Target, a KTSC domain-containing protein from a Lentisphaerota bacterium: MHPVESSLIAKAGYDAETQTLAIQLVNSSDVYNYQGVPQDIYDGFLAAESKGSYYVSTIKAKYPALKSE

Starting antibody Fv: VH: QVQLVQSGAEVKKPGASVKVSCKASGYEVQYAWINWVRQAPGQGLEWMGNIGLYNGKTNYNEKFKNRVTMTRDTSTSTVYMELSSLRSEDTAVYYCARVWADSLGYWGQGTLVTVSS VL: DIVMTQSPDSLAVSLGERATINCKSSQSLYRSDYGKNGLTWYQQKPGQPPKLLIYWASTRASGVPDRFSGSGSGTDFTLTISSLQAEDVAVYYCQNLDPSSRTFGGGTKVEIK

Backbone model:
Amino acid sequence: MHPVESSLIAKAGYDAETQTLAIQLVNSSDVYNYQGVPQDIYDGFLAAESKGSYYVSTIKAKYPALKSE
Amino acid sequence: QVQLVQSGAEVKKPGASVKVSCKASGYEVQYAWINWVRQAPGQGLEWMGNIGLYNGKTNYNEKFKNRVTMTRDTSTSTVYMELSSLRSEDTAVYYCARVWADSLGYWGQGTLVTVSS
Amino acid sequence: DIVMTQSPDSLAVSLGERATINCKSSQSLYRSDYGKNGLTWYQQKPGQPPKLLIYWASTRASGVPDRFSGSGSGTDFTLTISSLQAEDVAVYYCQNLDPSSRTFGGGTKVEIK
Repeated sequence: MHPVESSLIAKAGYDAETQTLAIQLVNSSDVYNYQGVPQDIYDGFLAAESKGSYYVSTIKAKYPALKSE
Repeated sequence: QVQLVQSGAEVKKPGASVKVSCKASGYEVQYAWINWVRQAPGQGLEWMGNIGLYNGKTNYNEKFKNRVTMTRDTSTSTVYMELSSLRSEDTAVYYCARVWADSLGYWGQGTLVTVSS
Repeated sequence: DIVMTQSPDSLAVSLGERATINCKSSQSLYRSDYGKNGLTWYQQKPGQPPKLLIYWASTRASGVPDRFSGSGSGTDFTLTISSLQAEDVAVYYCQNLDPSSRTFGGGTKVEIK
């Protein structure tokens, strides 16, 4: 997990072997582990003009998540 | 540390073109989006467009769409804004700015472009 | 395009007094994807580039003093300086964050009375 320059997302991490994208939102201790996220979707997230908008429309809306803790 | 360093002042004649550079550095600079904003003397701020350093995608303000071109060089983390068919009303300070939290969080020092006959 | 209208154009305030700057947008700035309003405030001191002050309507940027606050929603937004200091003499700009517009307000010049 590493910091993200976003007003919505505090940290993100990606594991290509498991295709798991971890997202921690600002002002939350919860981590959402999105399953089956391809590398090109993660690359798109990193390159997005708005990471928050990309997250909501492309990640949150399309991939199932497992909540940690 | 995020920094944006712009090229120096330019004096141009009407009808010419100008190309202003903005060298970006800092945390995850390869993924940065760089915006261009200009300010005529004594006037407000005007958004011109932006470019993504990673993918080279551009969005232009409709007002400038036919005269502005933004490009980037990934090897030097530098973006360029070229404005063609210059007129006297294009006299302004041109700023590059890096996006942070969807806002313009980091600004270059500005580049004065003077268009005079 | 979303039109951003700031008022007043200029404002003279005594040191230690409250300064209030308004920004109205021609369309709602609420972003459902964020649950927040896409409105940013910048401060520009003479001879300097603009500086990010308040983002997403009400969140202060790092290093911005507590006397600065942003409020409002939808189409009506306010920047408040609770106790004006000499270093607060500047022009203040609002900007909408809509990807299709990204227009600035006309600016409000704040001076010491």

The site joins the target's loop near the N-terminus (Pro3 to Leu8) with a helix-loop-helix stretch (Leu46 to Val56). It offers two acidic side chains, Glu5 and Glu49, several serines and small nonpolar patches. Antibody residues are numbered sequentially along each chain and always labelled heavy or light; all others belong to the target. Every structure and outcome here is computed, and none comes from a binding measurement.

## Candidate 1: light D33V and Y34T

Light D33V with light Y34T ranks lower than the starting design, which remains the working design. Originally, light Asp33 hydrogen-bonds to Ser53 and touches Val56, while light Tyr34 lies against Leu8, Gly52 and Ser53 and hydrogen-bonds to Ser50 and the Ser53 backbone. The candidate cannot be placed reliably. Valine offers no side-chain hydrogen bond, and threonine probably lacks the ring's reach.

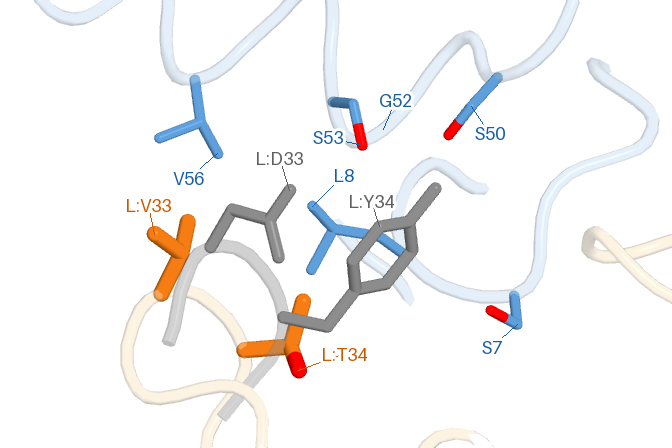
Light D33V and Y34T laid onto the earlier pose near Leu8, Ser50, Ser53 and Val56, with old side chains gray, new ones orange and target residues blue. Only one of the repeated predictions is pictured each time, with dashes for its possible hydrogen bonds; only those that persist from model to model count as bonds in the text.

## Candidate 2: heavy Y31H and Y106F

Heavy Y31H plus heavy Y106F ranks about level with the working design and is not adopted. Heavy His31 rests on Leu46 as the tyrosine does, so a smaller ring seems adequate. Heavy Tyr106 only grazes Glu5, and phenylalanine gives up that marginal contact.

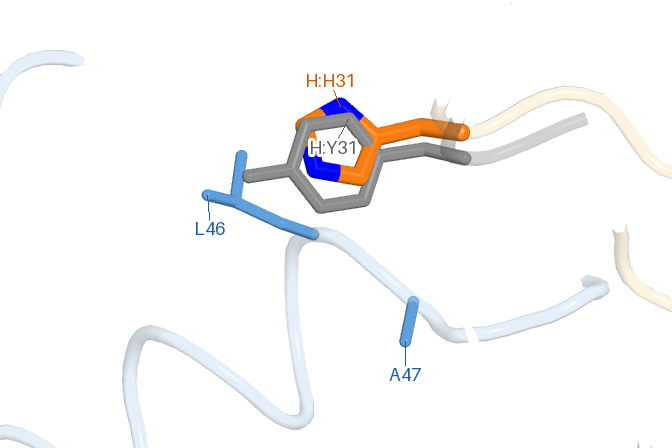
Heavy Y31H beside Leu46 and Ala47.

## Candidate 3: heavy Y27N and W33I

The pairing of heavy Y27N and heavy W33I underperforms badly in silico, with no dependable pose. In the working design, heavy Tyr27 hydrogen-bonds to the Pro3 backbone and leans on Glu5. Heavy Trp33 hydrogen-bonds to the Ala47 backbone and covers Ala48 and Glu49. Asparagine is much shorter than tyrosine, and isoleucine lacks the indole NH, so either could be responsible.

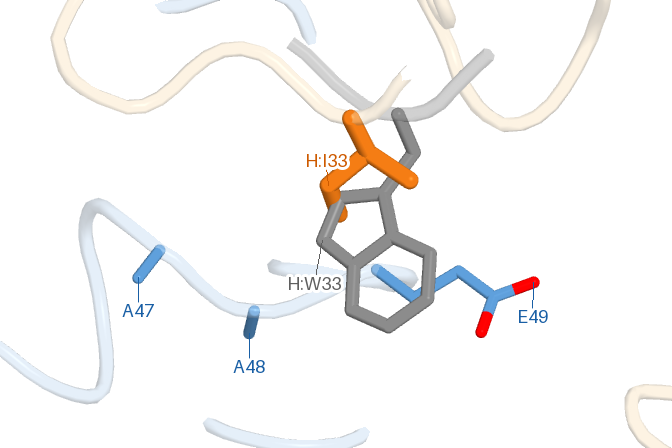
Heavy W33I near Ala47, Ala48 and Glu49.

## Candidate 4: heavy D102K

Heavy D102K alone is far inferior by the score. Heavy Asp102, in CDR-H3, hydrogen-bonds to Ser50; with lysine, the complex has no trustworthy pose. The serine hydroxyl apparently favors a carboxylate partner over a long, positive side chain.

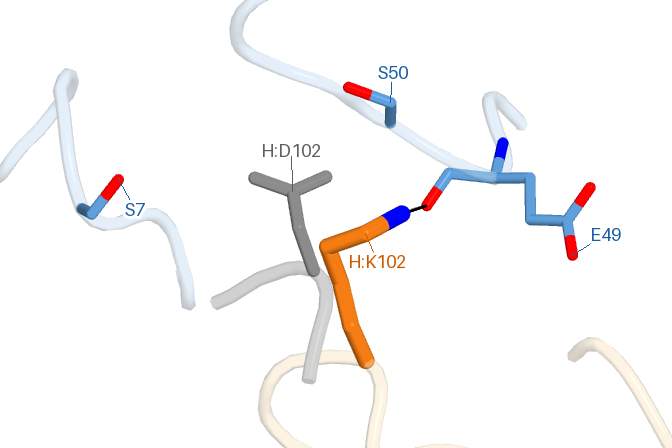
Heavy D102K with Ser7, Glu49 and Ser50.

## Candidate 5: heavy Y31I and R98Y

With heavy Y31I and heavy R98Y, the candidate ranks lower. The working design has heavy Tyr31 against Leu46 and heavy Arg98 in a salt bridge with Glu5. Tyrosine cannot supply that positive charge, but the new pose is uncertain and the isoleucine may also contribute.

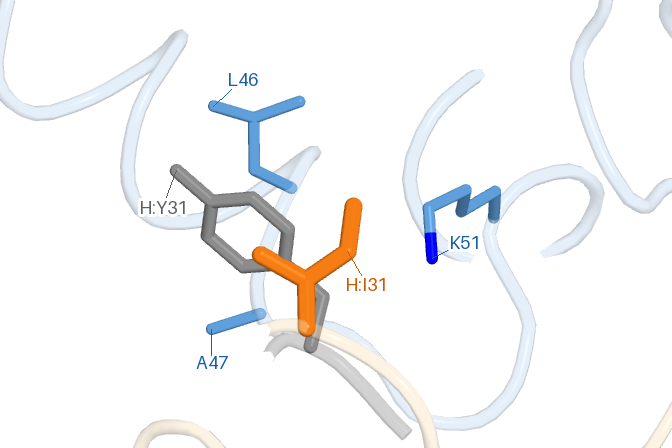
Heavy Y31I near Leu46, Ala47 and Lys51.

## Candidate 6: light R31Y and Y34N

Light R31Y and light Y34N together rank far lower, and no reliable placement emerges. Both original residues hydrogen-bond to Ser53, light Arg31 to its side chain and light Tyr34 to its backbone. Changing both plausibly loosens the hold of CDR-L1 on this helix, with asparagine also providing less surface for Leu8 and Gly52.

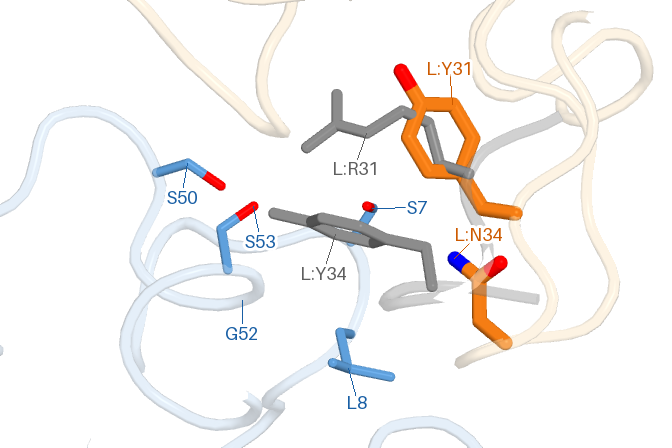
Light R31Y and Y34N laid onto the earlier pose near Leu8, Ser50, Gly52 and Ser53.

## Candidate 7: heavy Y27V and W33R

Heavy Y27V combined with heavy W33R is much inferior by the score. Valine has no hydroxyl for the Pro3 backbone. Arginine might seem suited to nearby Glu49, but it replaces the broad ring covering Ala48 and Glu49. The pose is unresolved, so neither effect can be singled out.

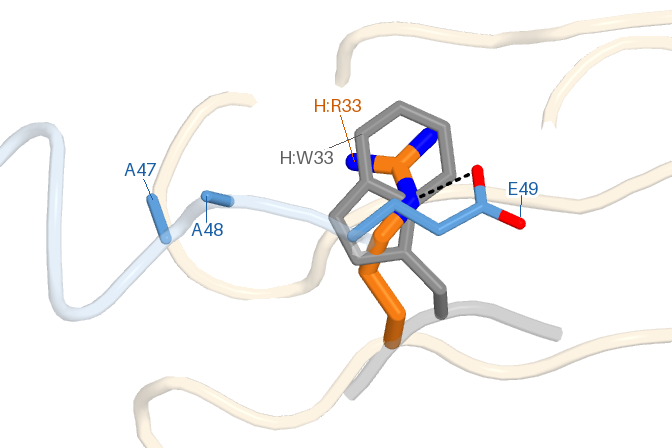
Heavy W33R beside Ala47, Ala48 and Glu49.

## Candidate 8: heavy W33A and W100R

A candidate carrying heavy W33A and heavy W100R underperforms by a wide margin in silico. The mutations remove one indole from the Ala47 to Glu49 stretch and another from Glu5, and no credible pose remains. Again, arginine near a glutamate does not rescue a design that has lost aromatic surface.

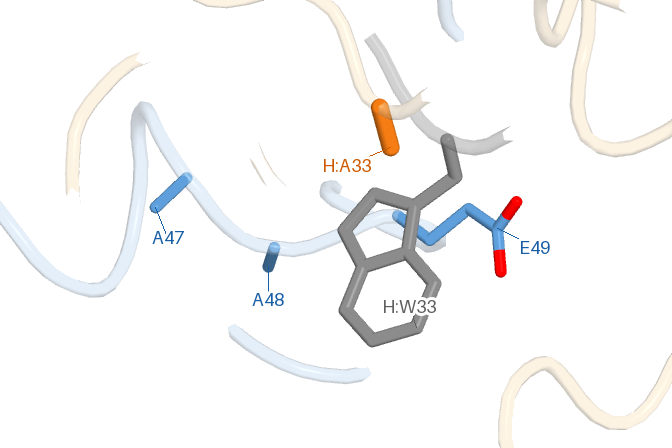
Heavy W33A next to Ala47, Ala48 and Glu49.

## Candidate 9: light Y34H and Y55G

Light Y34H with light Y55G ranks far higher and becomes the working design. Light His34 stays against Gly52 and Ser53, without the tyrosine's hydrogen bonds. Light Gly55, in the framework, gives up a contact with Ser7. Heavy Ala101 shifts from Ser7 to Ser6, light Asp33 settles against Ser53, and the heavy Arg98 salt bridge to Glu5 drops out.

These contacts do not explain so large a gain. Smaller side chains may let the target seat more comfortably, but neither mutation can be credited separately.

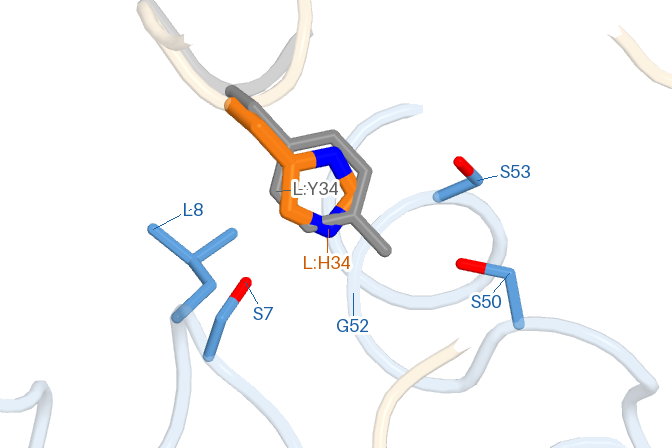
Light Y34H among Ser7, Leu8, Ser50, Gly52 and Ser53.

## Candidate 10: heavy Y31V and light W56D

Heavy Y31V alongside light W56D is inferior by the score. Heavy Tyr31 now spans Leu46 and Ala47, whereas valine reaches only Leu46. Light Trp56 both covers Ser7 and hydrogen-bonds to it, while aspartate hardly reaches it. Heavy Asp102 switches from Ser50 to Ser7, and light Arg31 releases Ser53, suggesting that the smaller residues unsettle their surroundings.

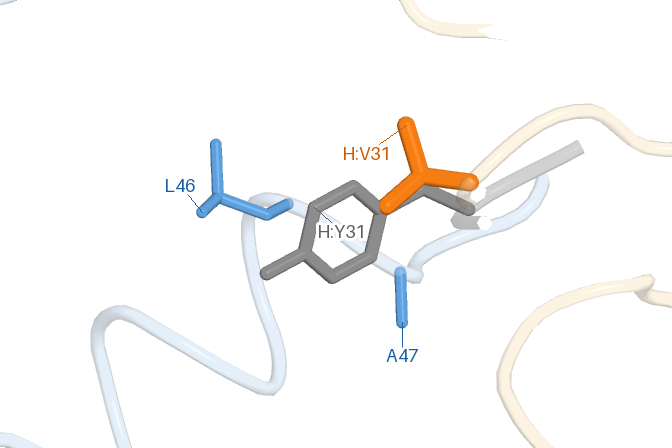
Heavy Y31V beside Leu46 and Ala47.

## Candidate 11: heavy E28R

Heavy E28R outperforms the working design in silico and is carried forward. The glutamate has no lasting target contact, while arginine brushes His2, Tyr42 and Leu46. A backbone-to-backbone hydrogen bond also appears between heavy Ala101 and Glu5. The direct contacts are faint, so a better charge match with this acidic target may contribute.

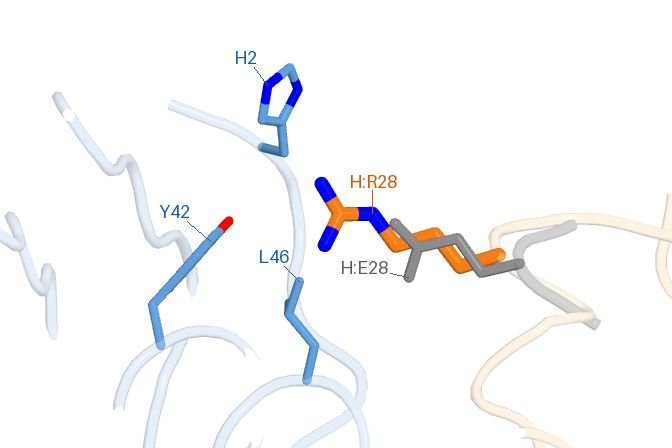
Heavy E28R near His2, Tyr42 and Leu46.

## Candidate 12: heavy R28G and light H34N

Together, heavy R28G and light H34N rank much lower. Glycine abandons the arginine's faint contacts. Light Asn34 merely skims Ser7, where histidine lies against Leu8, Gly52 and Ser53. The hydrogen bonds from heavy Tyr27 and heavy Ala101 to the target backbone vanish too. Every replacement so far of the light 34 ring with a small polar residue has accompanied a drop, though always with a second mutation.

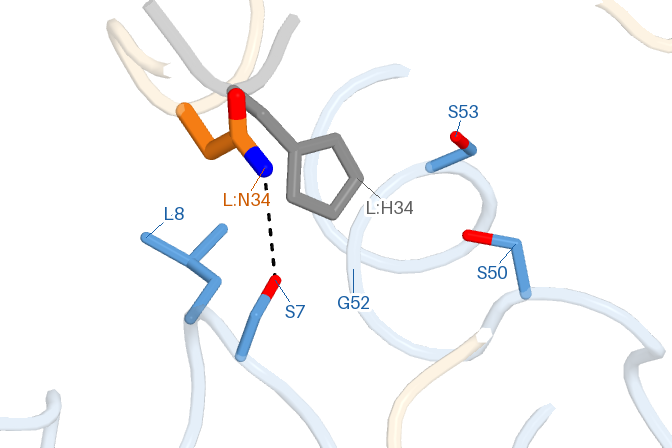
Light H34N with Ser7, Leu8, Ser50, Gly52 and Ser53.

## Candidate 13: light R31P

On its own, light R31P underperforms sharply in silico. The arginine's hydrogen bond to Ser53 disappears, and proline makes no stable contact. Light Asp33 also leaves Val56, and heavy Asp102 no longer nestles against Ser50. The cost may reflect both the missing donor and proline's constraint on the loop.

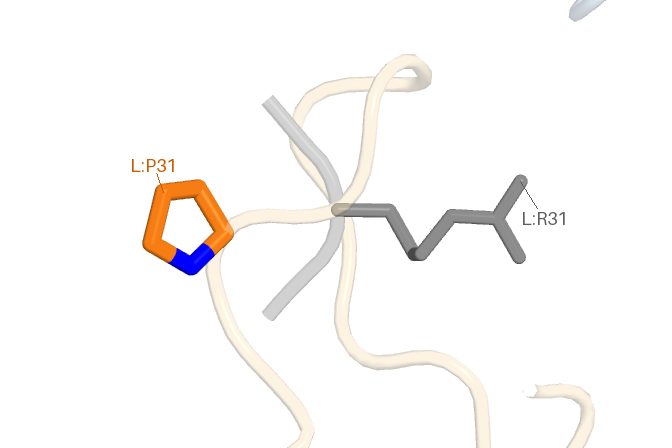
Light R31P, with the old binder laid onto the new pose and no target residue close enough to draw.

## Candidate 14: heavy Y54D and light R102F

The score puts heavy Y54D with light R102F far below the working design. Heavy Asp54 still touches Ala47, but light Phe102 only brushes Glu49, where arginine forms a salt bridge. Losing that charge pair is a likely cause, although the aspartate also brings negative charge toward Asp43.

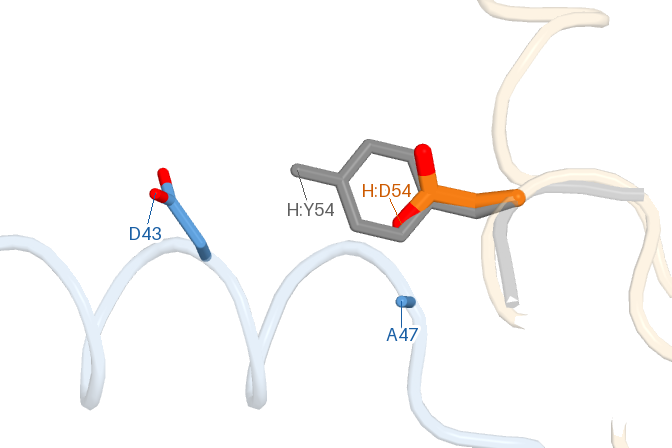
Heavy Y54D near Asp43 and Ala47.

## Candidate 15: heavy Y31E and D102P

Heavy Y31E plus heavy D102P ranks far lower, without a convincing pose. The mutations replace the ring on Leu46 and Ala47 and the carboxylate on Ser50. Proline's side chain cannot hydrogen-bond to the serine and may distort CDR-H3; this comparison alone cannot separate that from the glutamate's effect.

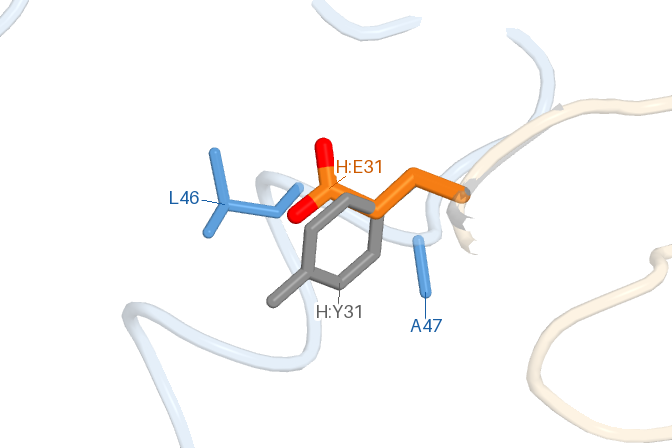
Heavy Y31E laid onto the earlier pose beside Leu46 and Ala47.

## Candidate 16: heavy Y31I and light R31F

Heavy Y31I paired with light R31F proves far inferior by the score. Heavy Ile31 keeps Leu46 but loses Ala47, and light Phe31 makes no persistent contact in place of the hydrogen bond to Ser53. Heavy Asp102 gains a hydrogen bond to Ser7 while sitting less snugly on Ser50. As with proline, light 31 is left without a side-chain donor, a plausible shared cause.

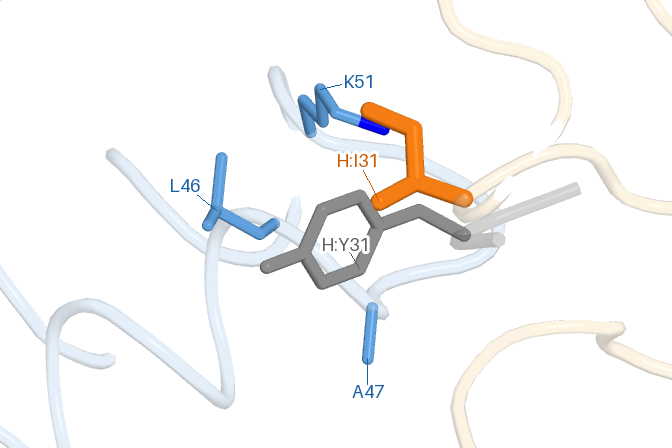
Heavy Y31I with Leu46, Ala47 and Lys51.

## Candidate 17: heavy Y31E and D102E

With heavy Y31E and heavy D102E, the candidate ranks higher and becomes the working design. Heavy Glu31 gives up Ala47 but keeps Leu46 and forms a salt bridge with Lys51. Heavy Glu102 preserves the aspartate's contacts with Ser50. Heavy Tyr27 now rests on Pro3, and heavy Tyr54 touches and hydrogen-bonds to Asp43.

Candidate 15 differs only by proline at heavy 102, which points to proline as the cause of that drop. How the present gain divides between the two glutamates is unknown.

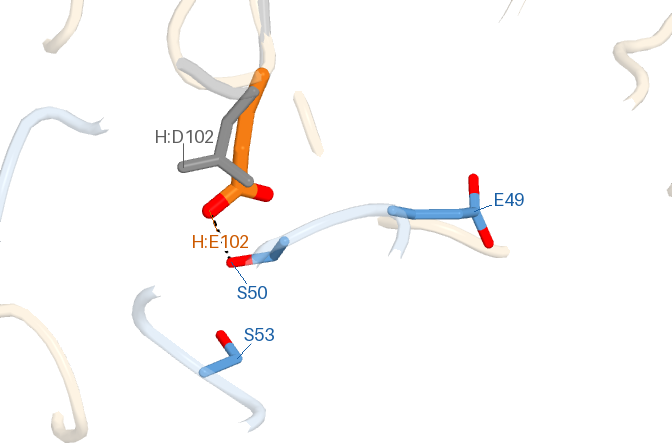
Heavy D102E beside Glu49, Ser50 and Ser53.

## The final design

Candidate 17 is the best overall: VH: QVQLVQSGAEVKKPGASVKVSCKASGYRVQEAWINWVRQAPGQGLEWMGNIGLYNGKTNYNEKFKNRVTMTRDTSTSTVYMELSSLRSEDTAVYYCARVWAESLGYWGQGTLVTVSS VL: DIVMTQSPDSLAVSLGERATINCKSSQSLYRSDHGKNGLTWYQQKPGQPPKLLIGWASTRASGVPDRFSGSGSGTDFTLTISSLQAEDVAVYYCQNLDPSSRTFGGGTKVEIK

It carries heavy E28R, Y31E and D102E with light Y34H and Y55G, and ranks far above the start. In its confidently predicted interface, heavy Arg28 hydrogen-bonds to His2, and the heavy Arg98 salt bridge to Glu5 is present again.

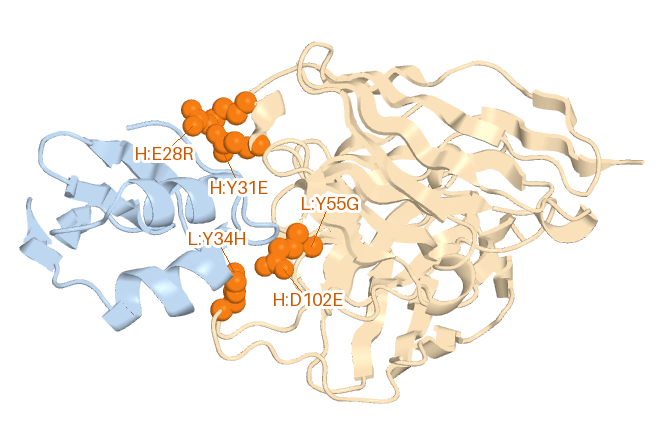
The whole final complex, with the target pale blue, the binder pale orange and side chains that differ from the start as orange spheres.

## What the target wants

The predictions favor complementary charges: light Arg102 at Glu49, heavy Arg98 at Glu5, and heavy Glu31 reaching Lys51 across Leu46. Arginine is also preferred to glutamate at heavy 28, near His2.

Around the serines, they favor hydrogen-bonding partners: a carboxylate at heavy 102 for Ser50, light Arg31 and light Asp33 for Ser53, and light Trp56 for Ser7.

Aromatic rings carry much of the remaining modelled interface: heavy Tyr27 at Pro3, heavy Trp33 along Ala47 to Glu49, heavy Tyr54 at Asp43 and Ala47, and heavy Trp100 at Glu5. Over Gly52 and Ser53, the favored arrangement is the compact ring of light His34, together with glycine at light 55.

The clearest changes to avoid are lysine or proline at heavy 102 and proline at light 31. The predictions also disfavor replacing the contacting rings with small or branched aliphatic residues, or with small polar ones, though that evidence comes entirely from paired mutations.